# Reshaping a minibinder for NADH dehydrogenase subunit E

The target, NADH dehydrogenase subunit E from Roseobacteraceae (possibly one domain of it): MKRMMAAASAGLVLTLGACIAPPEGVNPEDVQEYKLAAASIGCEMATEADFQPVELQAGLTREQSTGITSYLLSKGEAERLPGGGVKLTTGACS

The starting binder, 93 residues long: NAANLSPEEQREREERVAEAARARLARQVPDPEEYREMIESFVPVLYPRHRAAGLSEDESAEIIFEAILAGVRLRERKRARRDRDRDRDRDRQ

Predicted structure:
């Protein structure tokens, strides 16, 4: 009988339903939280400053936020803005 | 068209909203300084958009505070889960 400390495995299988994988170190809840945070500020992150409340609310690093943004763009769940930012187009943002 | 304020006037209004949010949050969490950056990040993003949507400063301040509070709760839950898992993994008595 072993202590269950070894049960802290990251045994959560990442999503398999898309042809594009989520970024490393990001689980499905992080993506969901990113989407909720983006919706709370109106779905548009036009400047780098606009990502900050999303990241702080969802507990994401800049690298994770950037990866989630790229992931959502590749899935068609976000689109580029003319000025270089992004707008989510899914869920509460559709 | 929220372009009627000078940048300084907009920043002053944003500062008032942020200060009000900080004061309100201080009554609800033990260490409000941990969330100063979060509070300061929400306001310059949301206030101009709320003005563009026709909301008053007071209406915007309420919505922003609710968003900040929800964000604090999410971050606290994620942090607590991570700290508990880390303590268990490190076998710290």
């Amino acid at each position: 009988m072993k202590r269950m400390m070894a049960a802290a495995s990251a045994g959560l299988v990442l999503t398999l339903g898309a042809c594009i994988a989520p970024p490393e170190g990001v689980n499905p809840e992080d993506v969901q939280e990113y989407k909720l945070a983006a919706a709370s500020i109106g779905c548009e992150m036009a400047t780098e400053a606009d990502f900050q409340p999303v990241e702080l609310q969802a507990g994401l690093t800049r690298e994770q936020s950037t990866g989630i943004t790229s992931y959502l763009l590749s899935k068609g769940e976000a689109e580029r803005l003319p000025g270089g930012g992004v707008k989510l187009t899914t869920g509460a943002c559709s | 068209n929220a372009a009627n304020l000078s940048p300084e006037e907009q920043r002053e209004r944003e500062e008032r909203v942020a200060e009000a949010a900080r004061a309100r949050l201080a009554r609800q969490v033990p260490d409000p300084e941990e969330y100063r950056e979060m509070i300061e990040s929400f306001v310059p993003v949301l206030y101009p958009r709320h003005r563009a949507a026709g909301l008053s400063e007071d209406e915007s301040a309420e919505i922003i505070f609710e968003a900040i509070l929800a964000g604090v709760r999410l971050r606290e839950r994620k942090r607590a889960r991570r700290d508990r898992d880390r303590d268990r993994d490190r076998d710290r008595q």

The site is mostly helical and mixes hydrophobic, polar and acidic side chains. Binder helix 2 lies against target I41, Q52, P53, L56 and Q57, and its R49 forms a salt bridge with target D50. From helix 3, binder K78 pairs with target D30.

All structures and outcomes here are model predictions, untested by experiment. Each trial alters the best binder so far, called the reference.

## 1. A70L

Binder A70, in helix 3, has no stable contact with the target. What does leucine do here?

Result: The design ranks far better and becomes the reference. L70 grazes target L36, S40 and Q57. Nearby, the backbone of binder A67 gains a hydrogen bond to target Q57, while binder L74 and K78 meet target E33 and G59, respectively. The larger hydrophobic side chain may help seat helix 3.

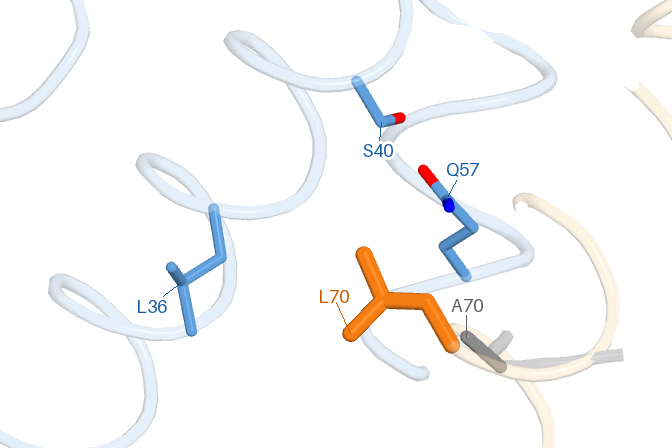
A70L, with the old side chain gray, the new one orange, and target L36, S40 and Q57 blue. The close-ups each come from a single predicted structure, whose polar contacts are dashed; some don't hold up in repeat predictions, and the text doesn't count them.

## 2. M38V, A67T, R75W

What happens when M38V in helix 2 joins A67T and R75W in helix 3?

Result: Predicted affinity is far lower, with no reliable binding pose. All three original residues touch target Q57, and binder M38 and R75 also reach target L56. Branching or bulk may disturb this patch, but no single substitution can be blamed.

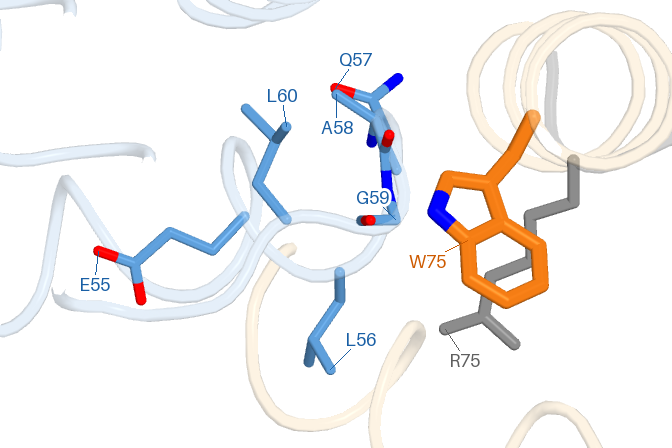
R75W laid onto the earlier pose, beside target L56, Q57 and G59.

## 3. R81K

How does R81K, which keeps the positive charge in helix 3, compare?

Result: It ranks worse. Binder R81 rests against target E29 and forms a salt bridge with target E33, whereas lysine only brushes E29. Arginine's longer reach and broader charged group probably suit this acidic patch.

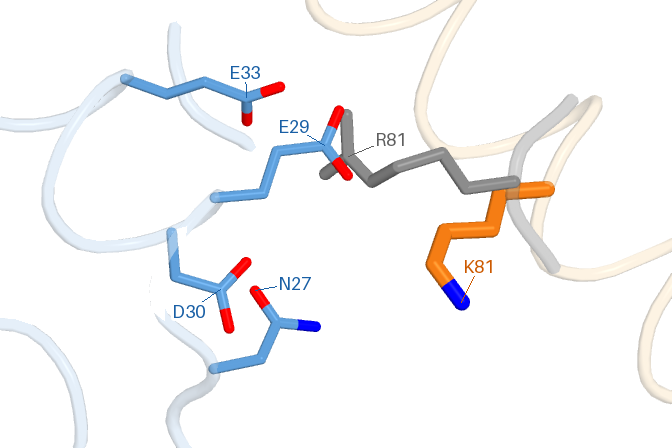
R81K near target E29, D30 and E33.

## 4. F42R, L74F, R75V

What follows from combining F42R in helix 2 with L74F and R75V in helix 3?

Result: The variant ranks far worse and cannot be placed with confidence. In the reference, binder F42 covers target I41, P53 and Q57, and binder L74 and R75 also touch that glutamine. Burying a charge at position 42 could be costly, though this trial does not isolate it.

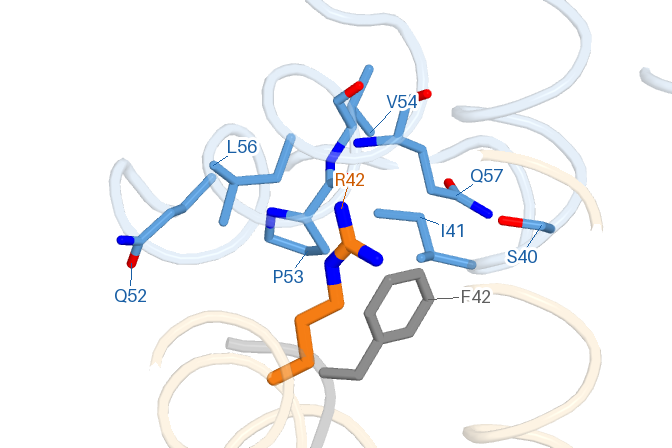
F42R laid onto the earlier pose, among target I41, P53 and Q57.

## 5. L46E

What if L46E puts an acid in helix 2?

Result: Predicted affinity is much lower, and the pose becomes uncertain. Binder L46 sits against target I41, a hydrophobic partner that likely cannot compensate a carboxylate for losing its water.

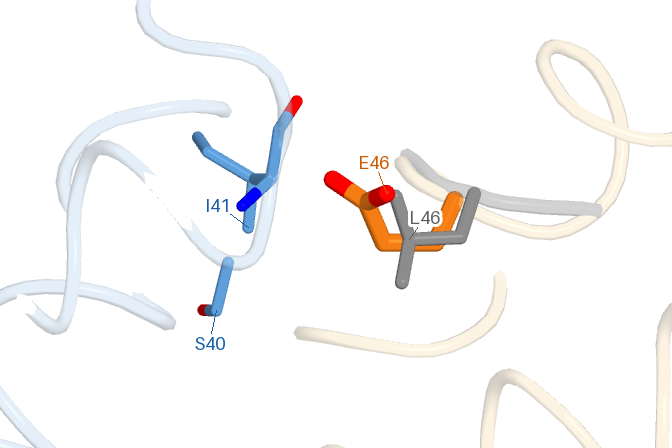
L46E laid onto the earlier pose, beside target S40 and I41.

## 6. F42Y

F42Y adds a hydroxyl to the binder's ring. Does it matter?

Result: The design ranks far worse. Tyrosine keeps the ring's contacts and adds a hydrogen bond to target Q57, but binder A67 loses its backbone bond to that residue. Binder M38 also leaves target L56, and helix 3 contacts shift. The hydroxyl may compete for Q57, so a new hydrogen bond need not be a net gain.

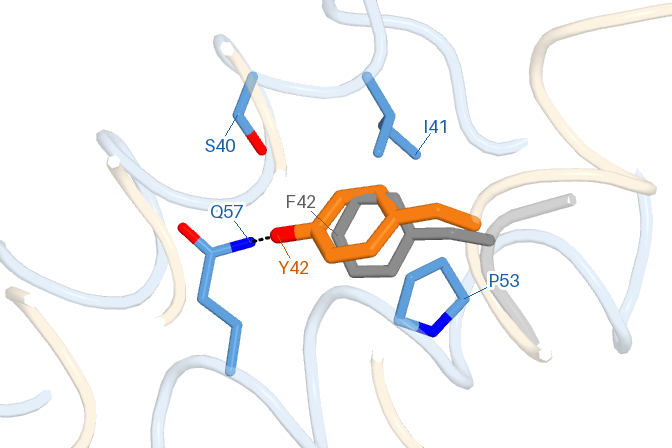
F42Y with target I41, P53 and Q57.

## 7. L70V

How does the smaller valine fare at binder position 70?

Result: Predicted affinity is lower. Valine keeps a light touch on target Q57 but misses target L36 and S40, suggesting that reach matters as well as hydrophobicity.

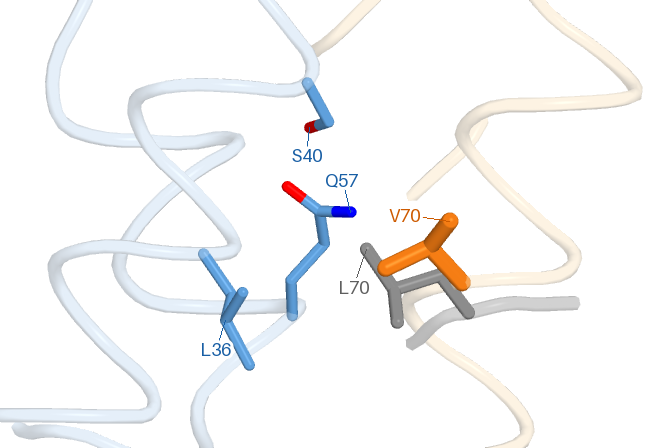
L70V with target L36, S40 and Q57.

## 8. E76R

What does reversing a charge in helix 3 with E76R do?

Result: This design ranks better and is the new reference. Neither side chain contacts the target steadily, but neighboring binder R75 now settles against target Q57 and G59. The effect appears indirect, perhaps through helix positioning or attraction to the acidic target.

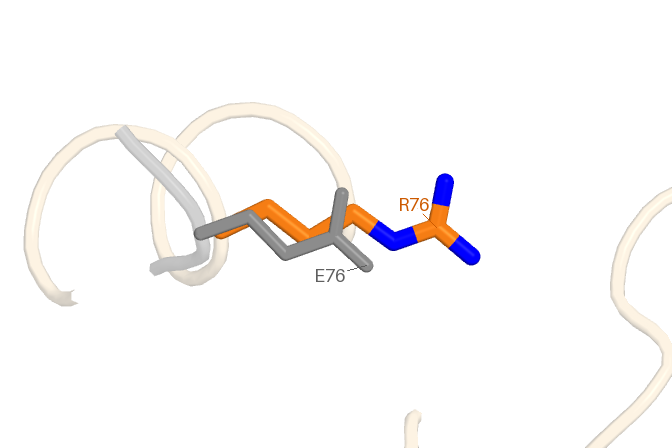
E76R, with no target residue close enough to draw.

## 9. S41A

What comes of removing a helix 2 hydroxyl with S41A?

Result: The ranking is essentially unchanged, so the reference keeps serine. Binder S41 skims target Q52 and L56, while alanine rests on Q52. The hydroxyl seems dispensable.

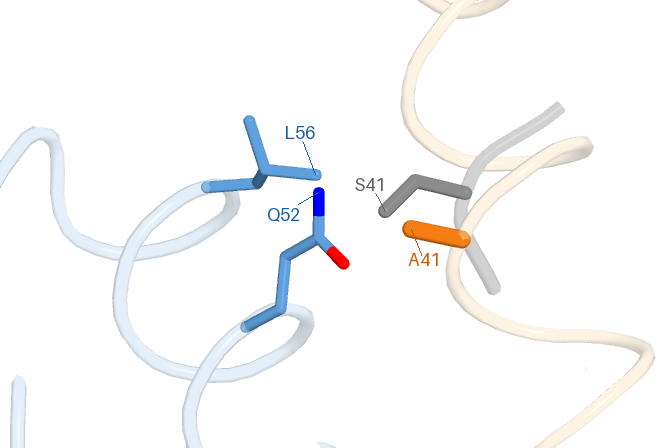
S41A beside target Q52 and L56.

## 10. V45I, L74A, K78L

How do V45I in helix 2 and L74A and K78L in helix 3 work together?

Result: They rank far worse, and no dependable pose emerges. In the reference, binder V45 contacts target A49, D50 and P53, binder L74 contacts target E33 and Q57, and binder K78 forms salt bridges with target D30 and E33. Lost charge pairing, lost bulk and crowding at position 45 could each contribute.

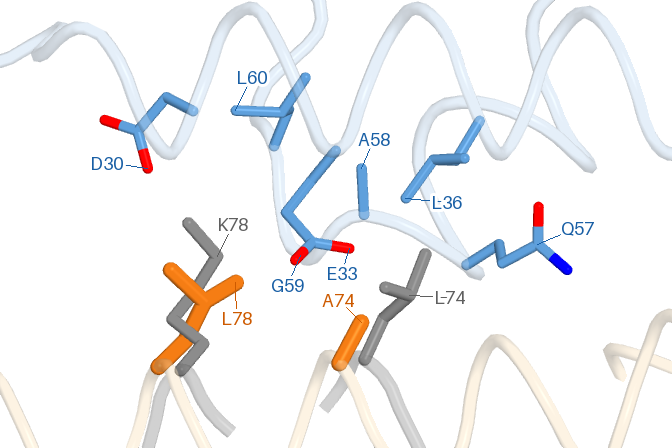
K78L and L74A with target D30, E33, Q57 and G59.

## 11. R22I, S41T, F42Y

What if F42Y is accompanied by R22I in helix 1 and S41T in helix 2?

Result: Predicted affinity is far lower. Binder position 22 makes no lasting contact either way, and binder T41 fits against target Q52, P53 and L56. Tyrosine hydrogen-bonds to target Q57 and the target P53 backbone, while binder R75 loses target G59. Given trial 6, F42Y is a plausible cause.

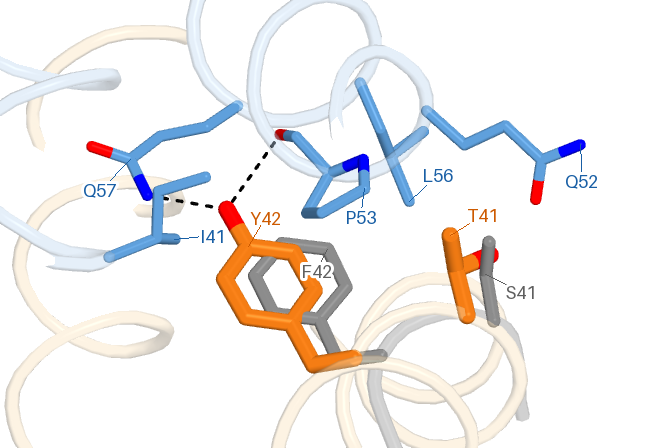
F42Y and S41T with target Q52, P53, L56 and Q57.

## 12. L70E

How does binder position 70 respond to glutamate?

Result: The variant ranks far worse. Leucine's light contacts with target L36, A37, S40 and Q57 vanish, as does the bond from binder A67 to target Q57. A charge seems poorly matched to this uncharged patch.

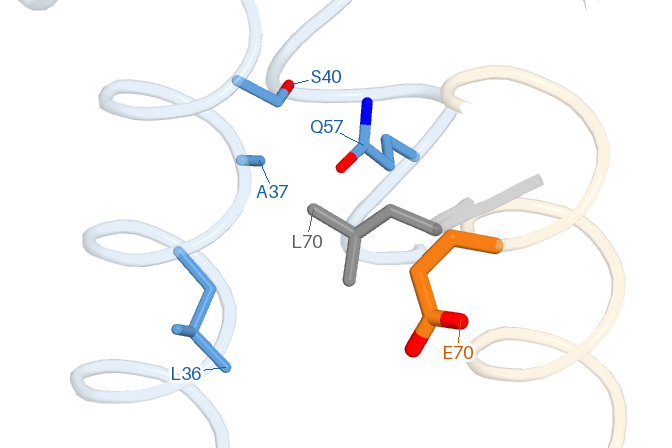
L70E with target L36, A37, S40 and Q57.

## 13. A67Q

Binder A67 bonds through its backbone, so what does the longer side chain of A67Q change?

Result: Predicted affinity is much lower. Glutamine meets target S40, but the backbone bond to target Q57 disappears, along with binder R75's hydrogen bond to the target L56 backbone. A new salt bridge between binder R77 and target E33 does not compensate. A small residue probably lets helix 3 approach closely.

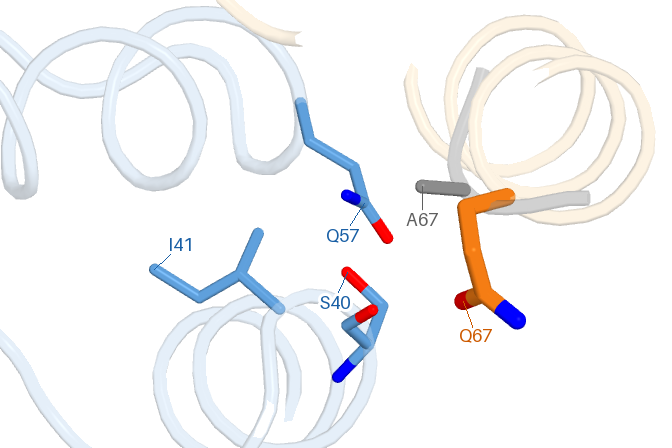
A67Q near target S40, I41 and Q57.

## 14. M38K, Y47F, L70K

What is the combined effect of M38K and Y47F in helix 2 and L70K in helix 3?

Result: The combination ranks far worse. Binder K38 still touches target L56, and binder position 47 remains without a steady partner. Binder K70 trades leucine's contacts for a salt bridge with target E33. Despite some new packing elsewhere, target Q57 loses its hydrogen bond with binder A67 and its contact with binder L74. L70K may be responsible, but it is not tested alone.

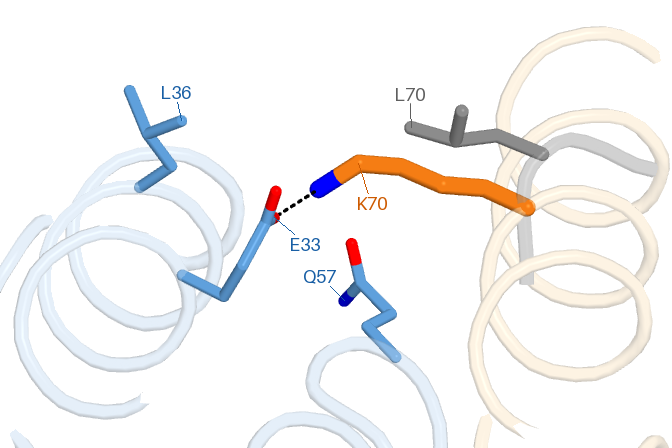
L70K with target E33, L36 and Q57, the old binder laid onto the new pose.

## 15. R75T

What happens when R75T places a short, neutral residue in helix 3?

Result: Far lower predicted affinity follows. Binder R75 stretches along target Q57 and G59 and hydrogen-bonds to the target L56 backbone. Threonine only grazes target L56 and Q57, apparently too short to do the same.

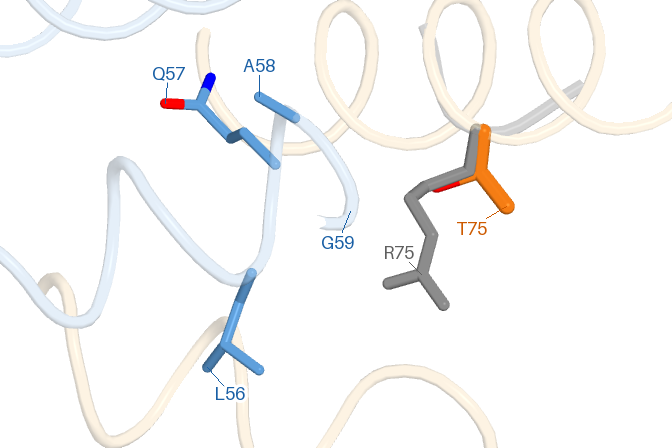
R75T with target L56, Q57 and G59.

## 16. F42L, I63N, F65W

How does F42L in helix 2 fare alongside I63N and F65W in helix 3?

Result: The design ranks better, and all three substitutions enter the reference. Binder L42 keeps target P53 and Q57 but gives up target L56, and binder R75 loses target G59. Binder positions 63 and 65 have no stable target contact before or after. The contacts do not explain the gain, and no substitution can be credited alone.

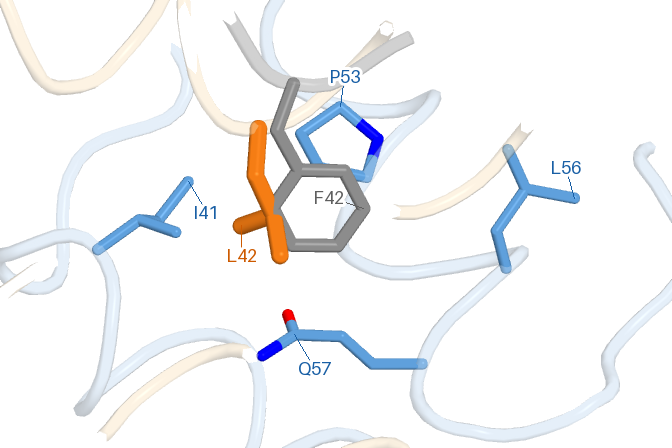
F42L with target I41, P53, L56 and Q57.

## 17. L74D

What does aspartate do at binder position 74 in helix 3?

Result: Predicted affinity is far lower. Leucine spans target E33, L36 and Q57, whereas aspartate retains only E33, bringing like charges together. Binder R75 loses its packing against target Q57, and binder R81 its salt bridge with target E33. Repulsion and lost hydrophobic contact probably both matter.

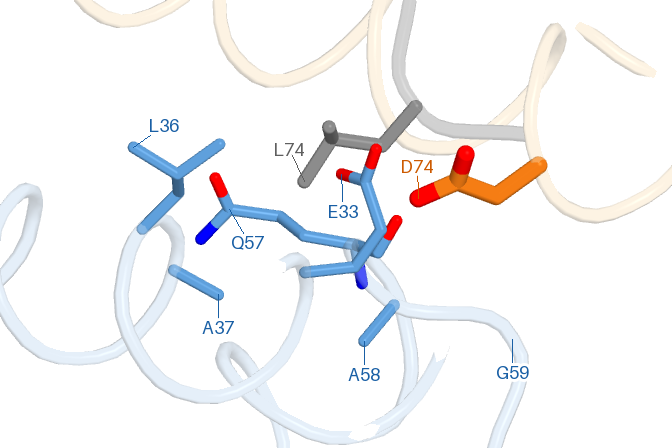
L74D with target E33, L36 and Q57.

## The final design and what the target wants

The overall best design carries F42L, I63N, F65W, A70L and E76R. It ranks far better than the start, and its interface is confidently predicted.

Final sequence: NAANLSPEEQREREERVAEAARARLARQVPDPEEYREMIESLVPVLYPRHRAAGLSEDESAENIWEAILLGVRLRRRKRARRDRDRDRDRDRQ

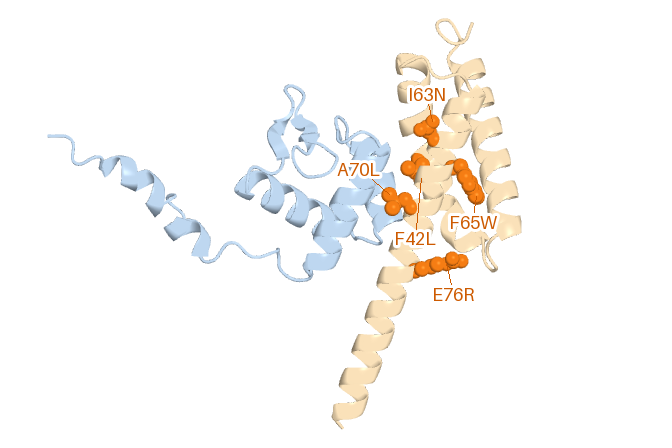
The final complex, with the target pale blue, the binder pale orange and side chains that differ from the start as orange spheres.

On binder helix 2, the predictions favor hydrophobic M38, L42, V45 and L46 over target I41, P53, L56 and Q57. Phenylalanine also serves at position 42, and position 41 accepts serine or alanine. Binder R49, never varied, pairs with target D50 and hydrogen-bonds to the backbone of target I41 and E44.

On helix 3, they favor a small A67, whose backbone bonds to target Q57, and leucines at 70 and 74 against target L36. Long, basic side chains complete the interface: binder R75 reaches the target L56 backbone, and binder K78 and R81 pair with target D30 and E33. Arginine at binder position 76 appears to help indirectly.

The predictions disfavor acids at binder positions 46, 70 and 74, tyrosine at 42, extra bulk at 67, and shorter side chains at 70, 75 and 81. They also favor preserving the backbone hydrogen bond to target Q57 over trading it for a new polar contact.